Client: The target is a nuclear transport factor 2 family protein from Halobacteria, with this sequence: MTVEPNKNTRERIENALRAFENSDAAAAASTYAENGVFIDPHYPASEYQGREAIREAFEWALTNIVEQPGFSVRNSIGAGDTYAIEVDTHHVAKDGSKREFPQVFVVEGDETGITRWRTYLPFPPDE

The starting minibinder is: SIREEARAVLDAIERTIEAMIEAGLLSEEDETLAQIILFVVRHLKDQLEEGDLDVIRFSLRNLAELPNEKLRGVAEAFAERFDRVLAKRN

Here is the predicted structure of the unmutated complex.
């Protein structure tokens, strides 16, 4: 059996970003497997294990950091169940200022959901 | 400077992975994973001058966790080299 990019994982990535744009932390977290891992140095703990912890991390970001999330996918590549997604991020911050910056996400999935999501932007949050 | 040495490590990762792809030694699946590594490394290089070196170190360590034995070994070796560069800070 040849390994093809997992279309379900690619679709789940899109769903996660769209849910986050809609300020729906629960919907975004539901794209993860029950034991999924979210890794983002912008977040206080940097790594969150399990769907509930991930939901709480997203609630924190939507409450404290970003008023209106925005992502425009620039490029994506994938191998098996692993994808890299380059986005132009267009957030409206809580103070109304616009924050625009590139990010890369490297995301792994299985038949149950996203198993690891890694965010690459080498700056701390609140820039 | 520490940032110049850090950049040299990222350059070395990039060149090593590019050479592996060019040599034709990787399977199709592994070549795509190598392209993912290049994707990330180039992103980190573009932001190195203003980036937080500790965050970049964290990123390199997480990159080394990708599921591929050969590519993981390369990424780990360079993550260790990056650690040594940052250890020079006093």
């Amino acid at each position: 059996m040849t390994v093809e990019p997992n279309k379900n994982t690619r679709e789940r990535i899109e769903n996660a970003l769209r849910a986050f744009e809609n300020s729906d932390a629960a919907a975004a977290a539901s794209t993860y497997a029950e034991n999924g891992v979210f890794i983002d140095p912008h977040y206080p703990a940097s790594e969150y294990q399990g769907r509930e912890a991930i939901r709480e991390a997203f609630e924190w970001a939507l409450t404290n950091i970003v008023e209106q999330p925005g992502f425009s996918v620039r490029n994506s590549i994938g191998a098996g169940d692993t994808y890299a997604i380059e986005v132009d991020t267009h957030h409206v911050a809580k103070d109304g200022s616009k924050r625009e910056f590139p990010q890369v996400f490297v995301v792994e999935g299985d038949e149950t959901g996203i198993t690891r999501w890694r965010t690459y932007l080498p700056f701390p949050p609140d820039e | 400077s520490i940032r110049e040495e850090a950049r040299a490590v990222l350059d070395a990762i990039e060149r090593t992975i590019e050479a592996m792809i060019e040599a034709g030694l990787l399977s199709e699946e592994d070549e795509t994973l190598a392209q993912i590594i290049l994707f990330v490394v180039r992103h980190l290089k573009d932001q190195l001058e203003e980036g937080d070196l500790d965050v970049i170190r964290f990123s390199l360590r997480n990159l080394a966790e990708l599921p591929n034995e050969k590519l993981r070994g390369v990424a780990e070796a360079f993550a260790e080299r990056f650690d040594r560069v940052l250890a020079k800070r006093n």

Consultant: All structures and effects here are model-based predictions, untested by experiment.

Client: The first trial changes the binder's V to F at position 40 and Q to W at position 47. What happens?

Consultant: The pair is predicted to diminish binding sharply. Both sit in helix 2, where V40 touches target Y120 and Q47 lies against target P122 and F123. With the aromatic rings, no reliable binding mode emerges. Crowding is plausible, but either change could be responsible.

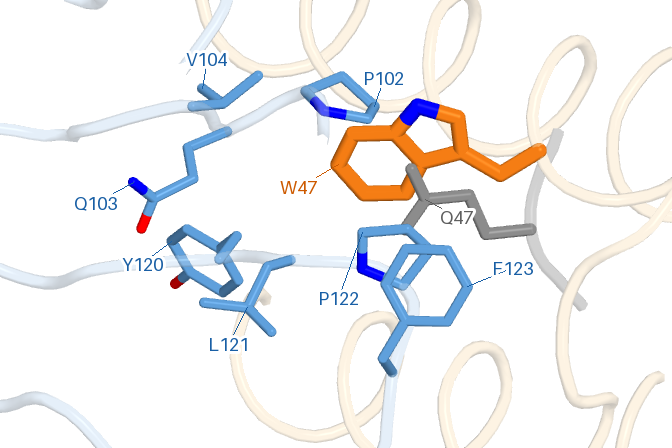
Q to W at position 47 near target P122 and F123, with the old side chain gray, the new one orange and target residues blue. These views use one predicted model apiece and draw its polar contacts as dashes; a bond that most other predictions lack is treated as absent in the text.

Client: What about I to L at position 36 and F to Y at position 58?

Consultant: The calculation strongly disfavors them. Binder I36 nestles among target I77, T82, Y83, A84 and V106, while F58, in helix 3, meets target P41. The variant cannot be placed with confidence, so whether leucine's different branching or tyrosine's hydroxyl is at fault remains unclear.

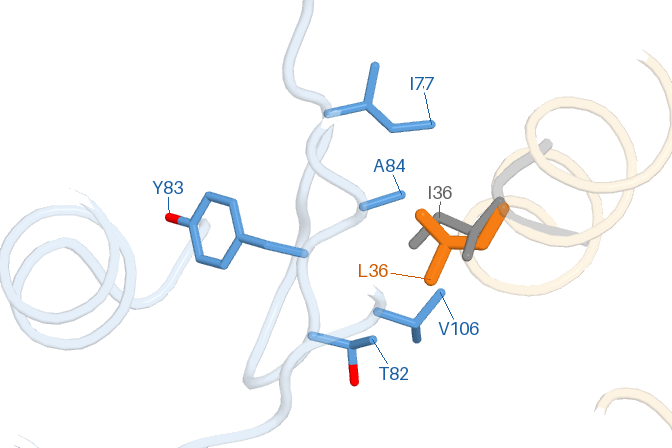
I to L at position 36, with target I77, T82, A84 and V106.

Client: And G to A at position 51, with N to D at position 62?

Consultant: These are predicted to boost binding, and this becomes the running best. Both original residues only graze the target. In the binder's loop, A51 now rests against target P122. In helix 3, D62 contacts target I39, hydrogen-bonds to R118 and Y120, and forms a salt bridge with R118. Pairing a carboxylate with arginine probably helps, though the new methyl group may contribute too.

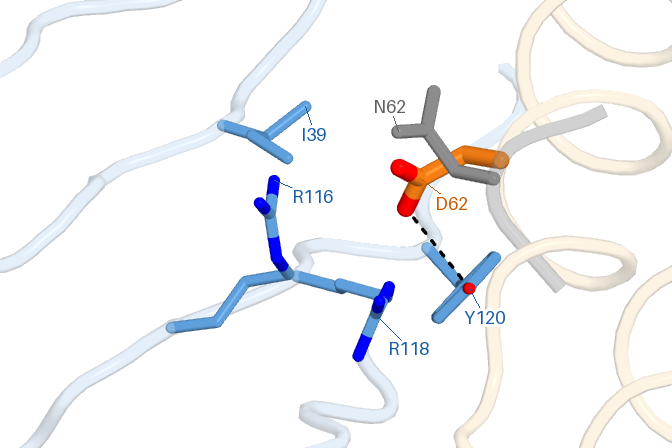
N to D at position 62, with target I39, R118 and Y120.

Client: How do F to L at position 39 and I to T at position 56 fare?

Consultant: Together they are predicted to be highly deleterious. Binder F39 covers target N75, I77, A84, E86 and V104, and I56 leans on target P122. Both replacements shed nonpolar surface, which may matter, but there is no dependable structure to show their contacts.

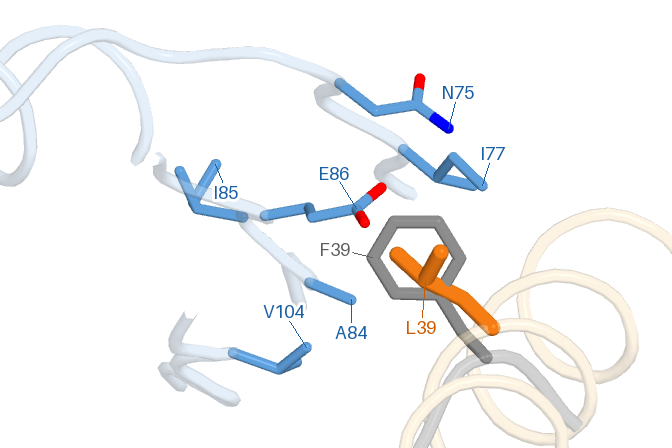
F to L at position 39, with target N75, I77, A84, E86 and V104.

Client: What follows from A to Y at position 51 and L to N at position 66?

Consultant: They are predicted to diminish binding. Binder Y51 reaches target L121 as well as P122, while N66 gives up the loop leucine's faint contacts with target V106, E108 and R118. Binder Q47 gains target P102, but L44 and I56 lose P122, and T32 loses G78. The large ring may displace its neighbors from the proline.

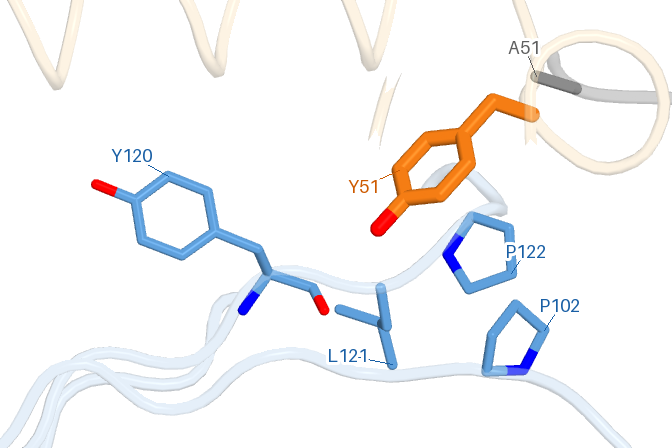
A to Y at position 51 near target L121 and P122, with the old binder superimposed on the new pose.

Client: Take L to Y at position 44 and E to L at position 50.

Consultant: This variant is heavily disfavored by the calculation. Binder position 44 trades target P122 for Y120 and L121, hydrogen-bonding to the L121 backbone. L50 loses the glutamate's light touch on target F123 and P124. Although some contacts appear elsewhere, binder H43 loses its contact and hydrogen bond with target Y120, suggesting that the new bond comes at a neighbor's expense.

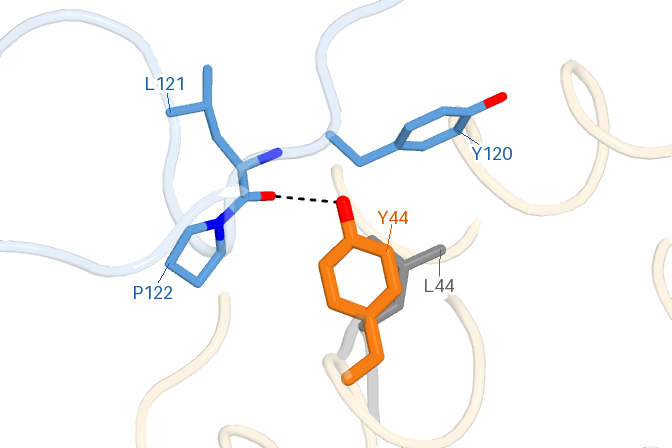
L to Y at position 44, with target Y120, L121 and P122.

Client: What about V to M at position 40 and L to I at position 44?

Consultant: They are predicted to diminish binding greatly. The binder's original residues touch target Y120 and P122 respectively, and the variant's placement is uncertain. Both replacements remain hydrophobic, so shape probably matters in this part of helix 2.

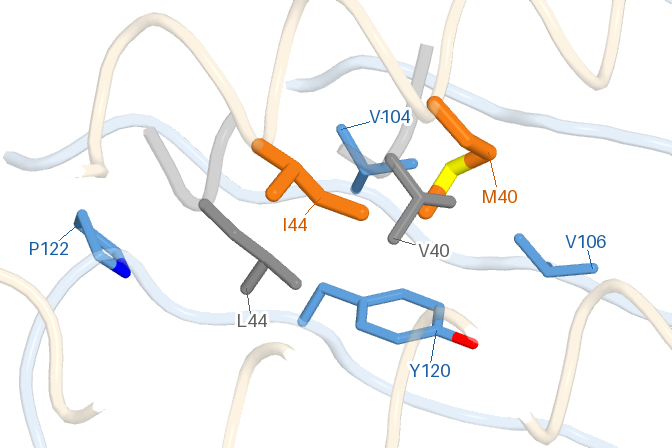
V to M at position 40 and L to I at position 44, with target Y120 and P122.

Client: And V to Y at position 40, with L to K at position 63?

Consultant: Their effect is predicted to be severely deleterious. Binder V40 touches target Y120 and L63 skims it, but no trustworthy complex emerges after the changes. Every larger residue tried at position 40 has fared badly, hinting at limited room, though each came with another change.

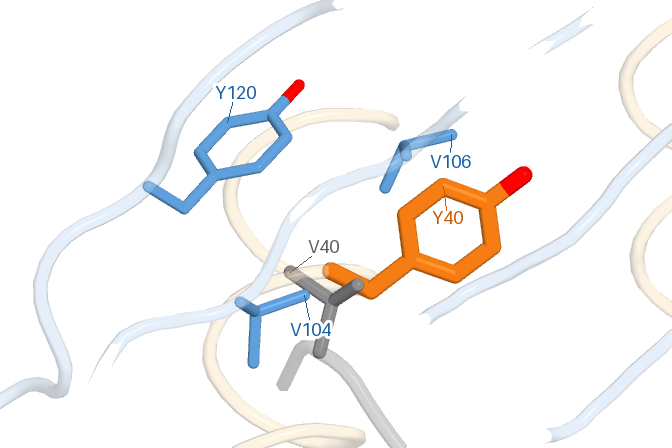
V to Y at position 40, with target V104, V106 and Y120.

Client: How about L to N at position 63 and L to S at position 66?

Consultant: The calculation disfavors this by a wide margin. Binder L63 only brushes target Y120, and L66 brushes V106, E108 and R118, yet the polar variant finds no convincing position. Such faint contacts do not explain the result; the leucines may support the binder's own fold.

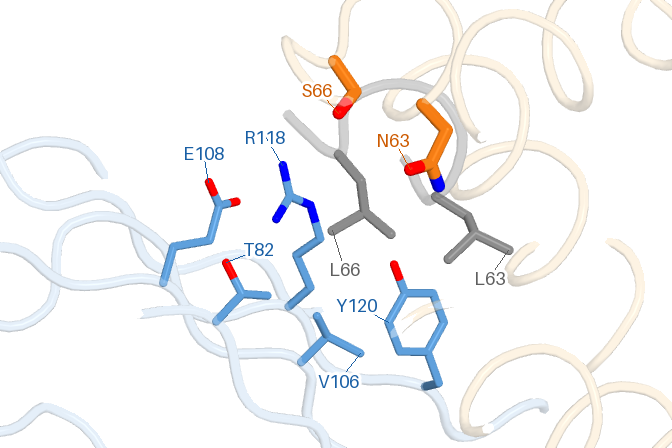
L to N at position 63 and L to S at position 66 near target V106, R118 and Y120, with the variant superimposed on the earlier pose.

Client: What do S to D at position 59 and D to P at position 62 do?

Consultant: They are predicted to diminish binding drastically. Binder S59 lies against target Y120, and D62 supplies the salt bridge to target R118. The new arrangement is unresolved, but proline cannot form that bridge and may distort helix 3, while D59 could bury a charge.

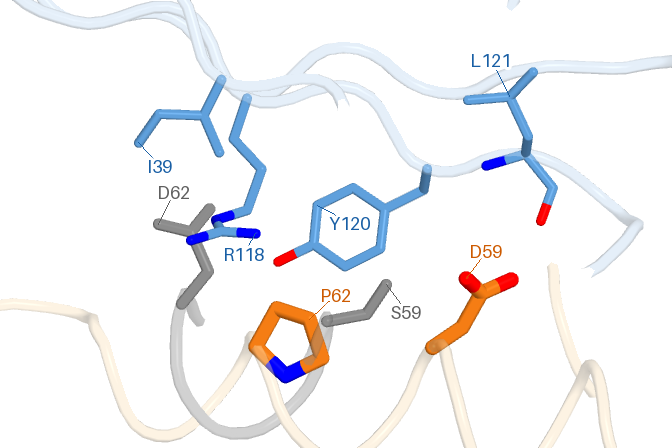
S to D at position 59 and D to P at position 62, with target I39, R118 and Y120.

Client: Consider H to Y at position 43 and V to I at position 55.

Consultant: The calculation favors the pair, and both join the running best. Binder Y43 keeps histidine's contacts with target P102, Q103, V104 and Y120, including the hydrogen bond to the Y120 backbone. It adds contact with P122 and a bond to the P102 backbone. Binder I55 keeps target P122 and exchanges P41 for F123. Tyrosine's longer reach seems to suit this site, although its share of the gain is not isolated.

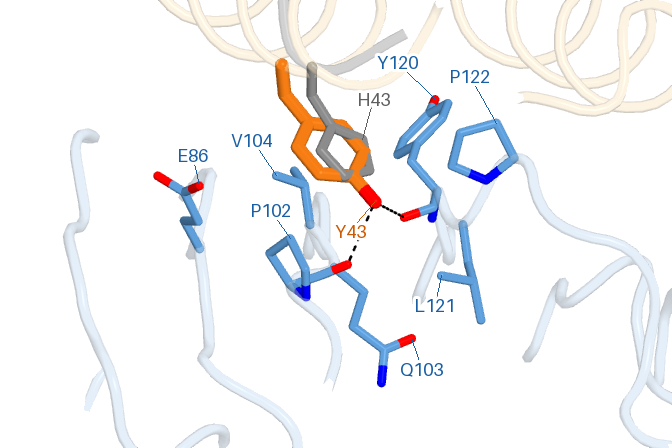
H to Y at position 43, with target P102, V104, Y120 and P122.

Client: What about F to Y at position 39 and I to W at position 56?

Consultant: That combination is predicted to be strongly deleterious. Binder Y39 hydrogen-bonds to target N75 and E86 but loses A84, I85 and V104. Position 56 no longer holds any lasting target contact, and binder Y43, L44 and Q47 also leave target P122. The new polar bonds apparently cannot replace so much nonpolar contact.

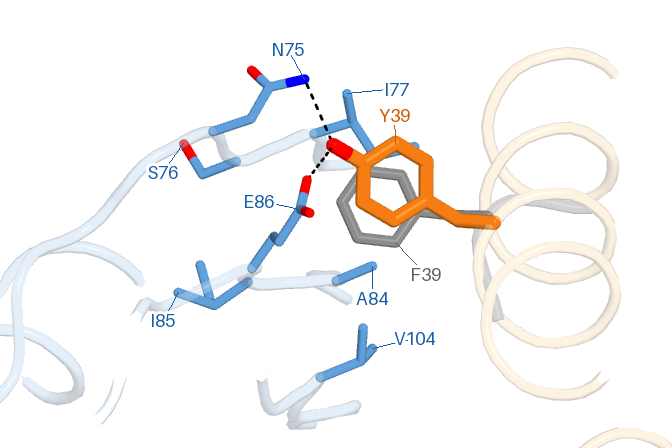
F to Y at position 39, with target N75, I77, A84, E86 and V104.

Client: And L to Y at position 44, with Q to F at position 47?

Consultant: These are predicted to diminish binding substantially. Both retain their contacts; binder Y44 adds target Y120 and L121, bonding to the L121 backbone, and F47 adds target P102. However, binder Y43 loses its contact and bond with target Y120, and I56 loses P122. Both trials with Y44 pull position 43 off Y120, suggesting that they compete for space.

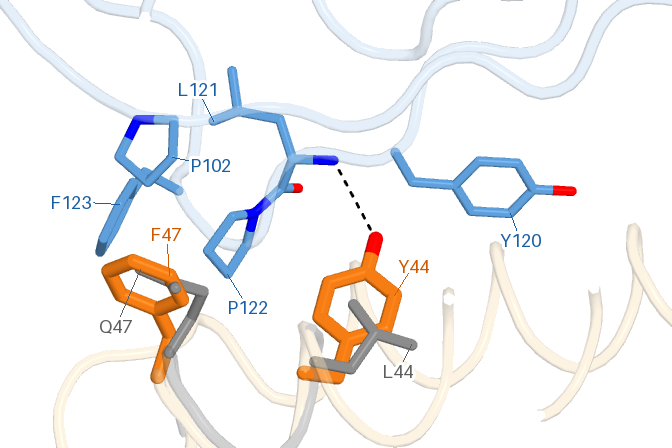
L to Y at position 44 and Q to F at position 47, with target P102, Y120, L121 and P122.

Client: How do F to L at position 39 and S to H at position 59 turn out?

Consultant: They are predicted to be beneficial, and both enter the running best. Binder L39 lets go of target N75 and I85 but retains I77, A84, E86 and V104. Where serine touched only target Y120, H59 also reaches P41, L121 and P122 and hydrogen-bonds to the L121 backbone. That may outweigh binder D62 losing its bond to Y120. Since L39 is tolerated here, threonine at position 56 becomes the likelier cause of the earlier setback, though the surrounding sequence also differs.

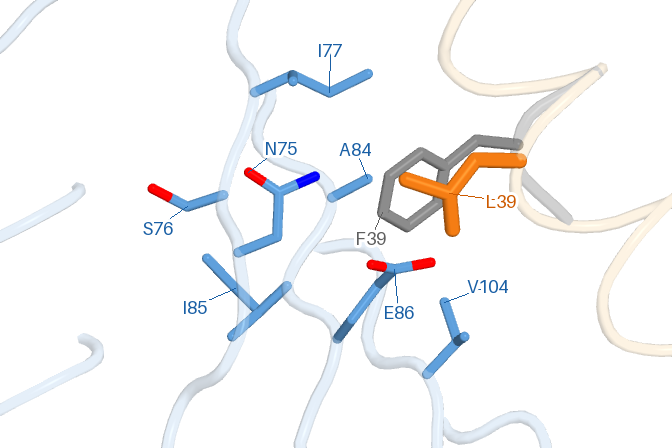
F to L at position 39, with target I77, A84, E86 and V104.

Client: What about D to E at position 11 and K to R at position 45?

Consultant: They are predicted to be neutral, so the running best stands. These binder positions, in helices 1 and 2, have no persistent target contact before or after, and both keep their charge.

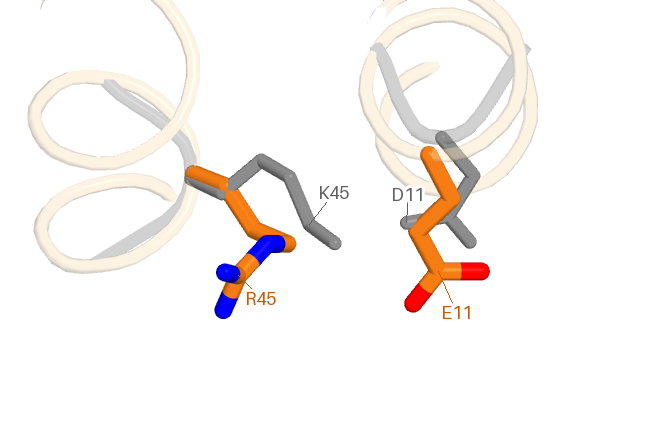
D to E at position 11 and K to R at position 45, with no target residue close enough to draw.

Client: And D to N at position 52, with A to S at position 75?

Consultant: The calculation has no real preference, and neither is kept. In the binder's loop, N52 preserves the backbone-to-backbone hydrogen bond with target P122 and adds a bond to the P124 backbone, without evident benefit. Binder position 75, in helix 4, stays off the interface.

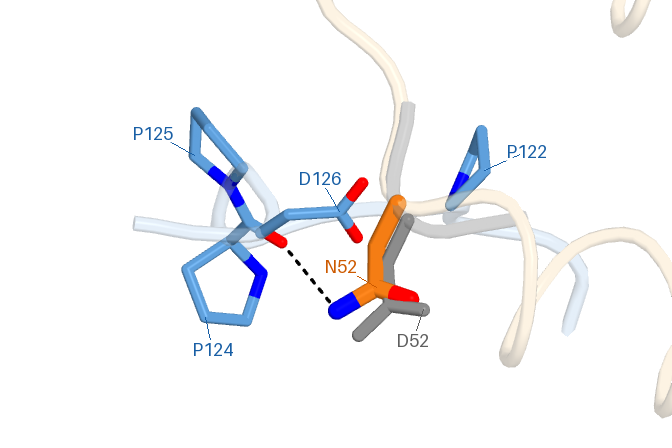
D to N at position 52, with target P122 and P124.

Client: What if D to E at position 11 accompanies D to N at position 52?

Consultant: Binding is predicted to be essentially unchanged, leaving the running best in place. Binder E11 remains clear of the target, while N52 bonds to the backbones of target P122 and P124 and touches P125. The P122 bond uses main-chain atoms, which may explain why either side chain serves.

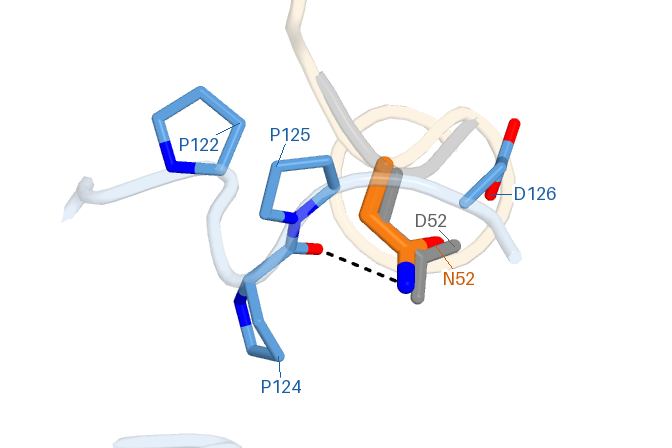
D to N at position 52, with target P122, P124 and P125.

Client: Which design is best overall?

Consultant: The one carrying L39, Y43, A51, I55, H59 and D62, which the calculation favors far above the start, with a confidently modelled interface. Its sequence is: SIREEARAVLDAIERTIEAMIEAGLLSEEDETLAQIILLVVRYLKDQLEEADLDIIRFHLRDLAELPNEKLRGVAEAFAERFDRVLAKRN

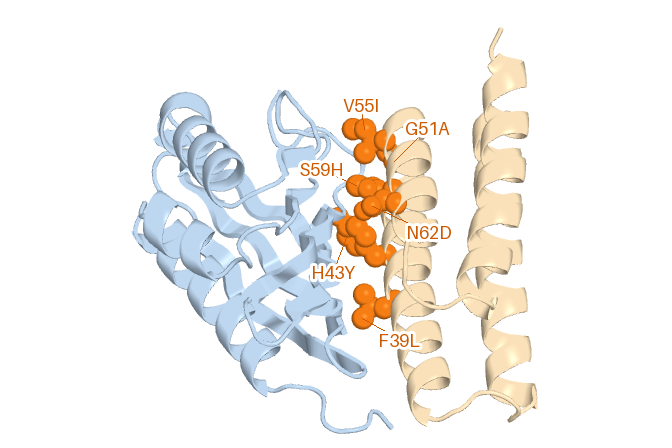
The final complex, with the target pale blue, the binder pale orange and side chains differing from the start as orange spheres.

Client: What does this target want from a binder?

Consultant: The predictions favor nonpolar side chains, binder I36 and L39, against the target's strands around I77, A84 and V104, with a compact V40 beside target Y120. Around target P122, they favor a close-fitting cluster of binder L44, Q47, A51, I55 and I56, plus a backbone hydrogen bond from position 52. Binder Y43 and H59 supply rings that also bond to the target's backbone, and an acidic residue at position 62 pairs with target R118.

They argue against extra bulk at binder positions 40, 44, 47, 51 and 56, polar replacements for I56, L63 or L66, and proline at position 62. These cautions all come from paired changes, so individual effects remain inferred. Above all, the predictions disfavor new contacts that cost the binder its hold on target Y120 and P122.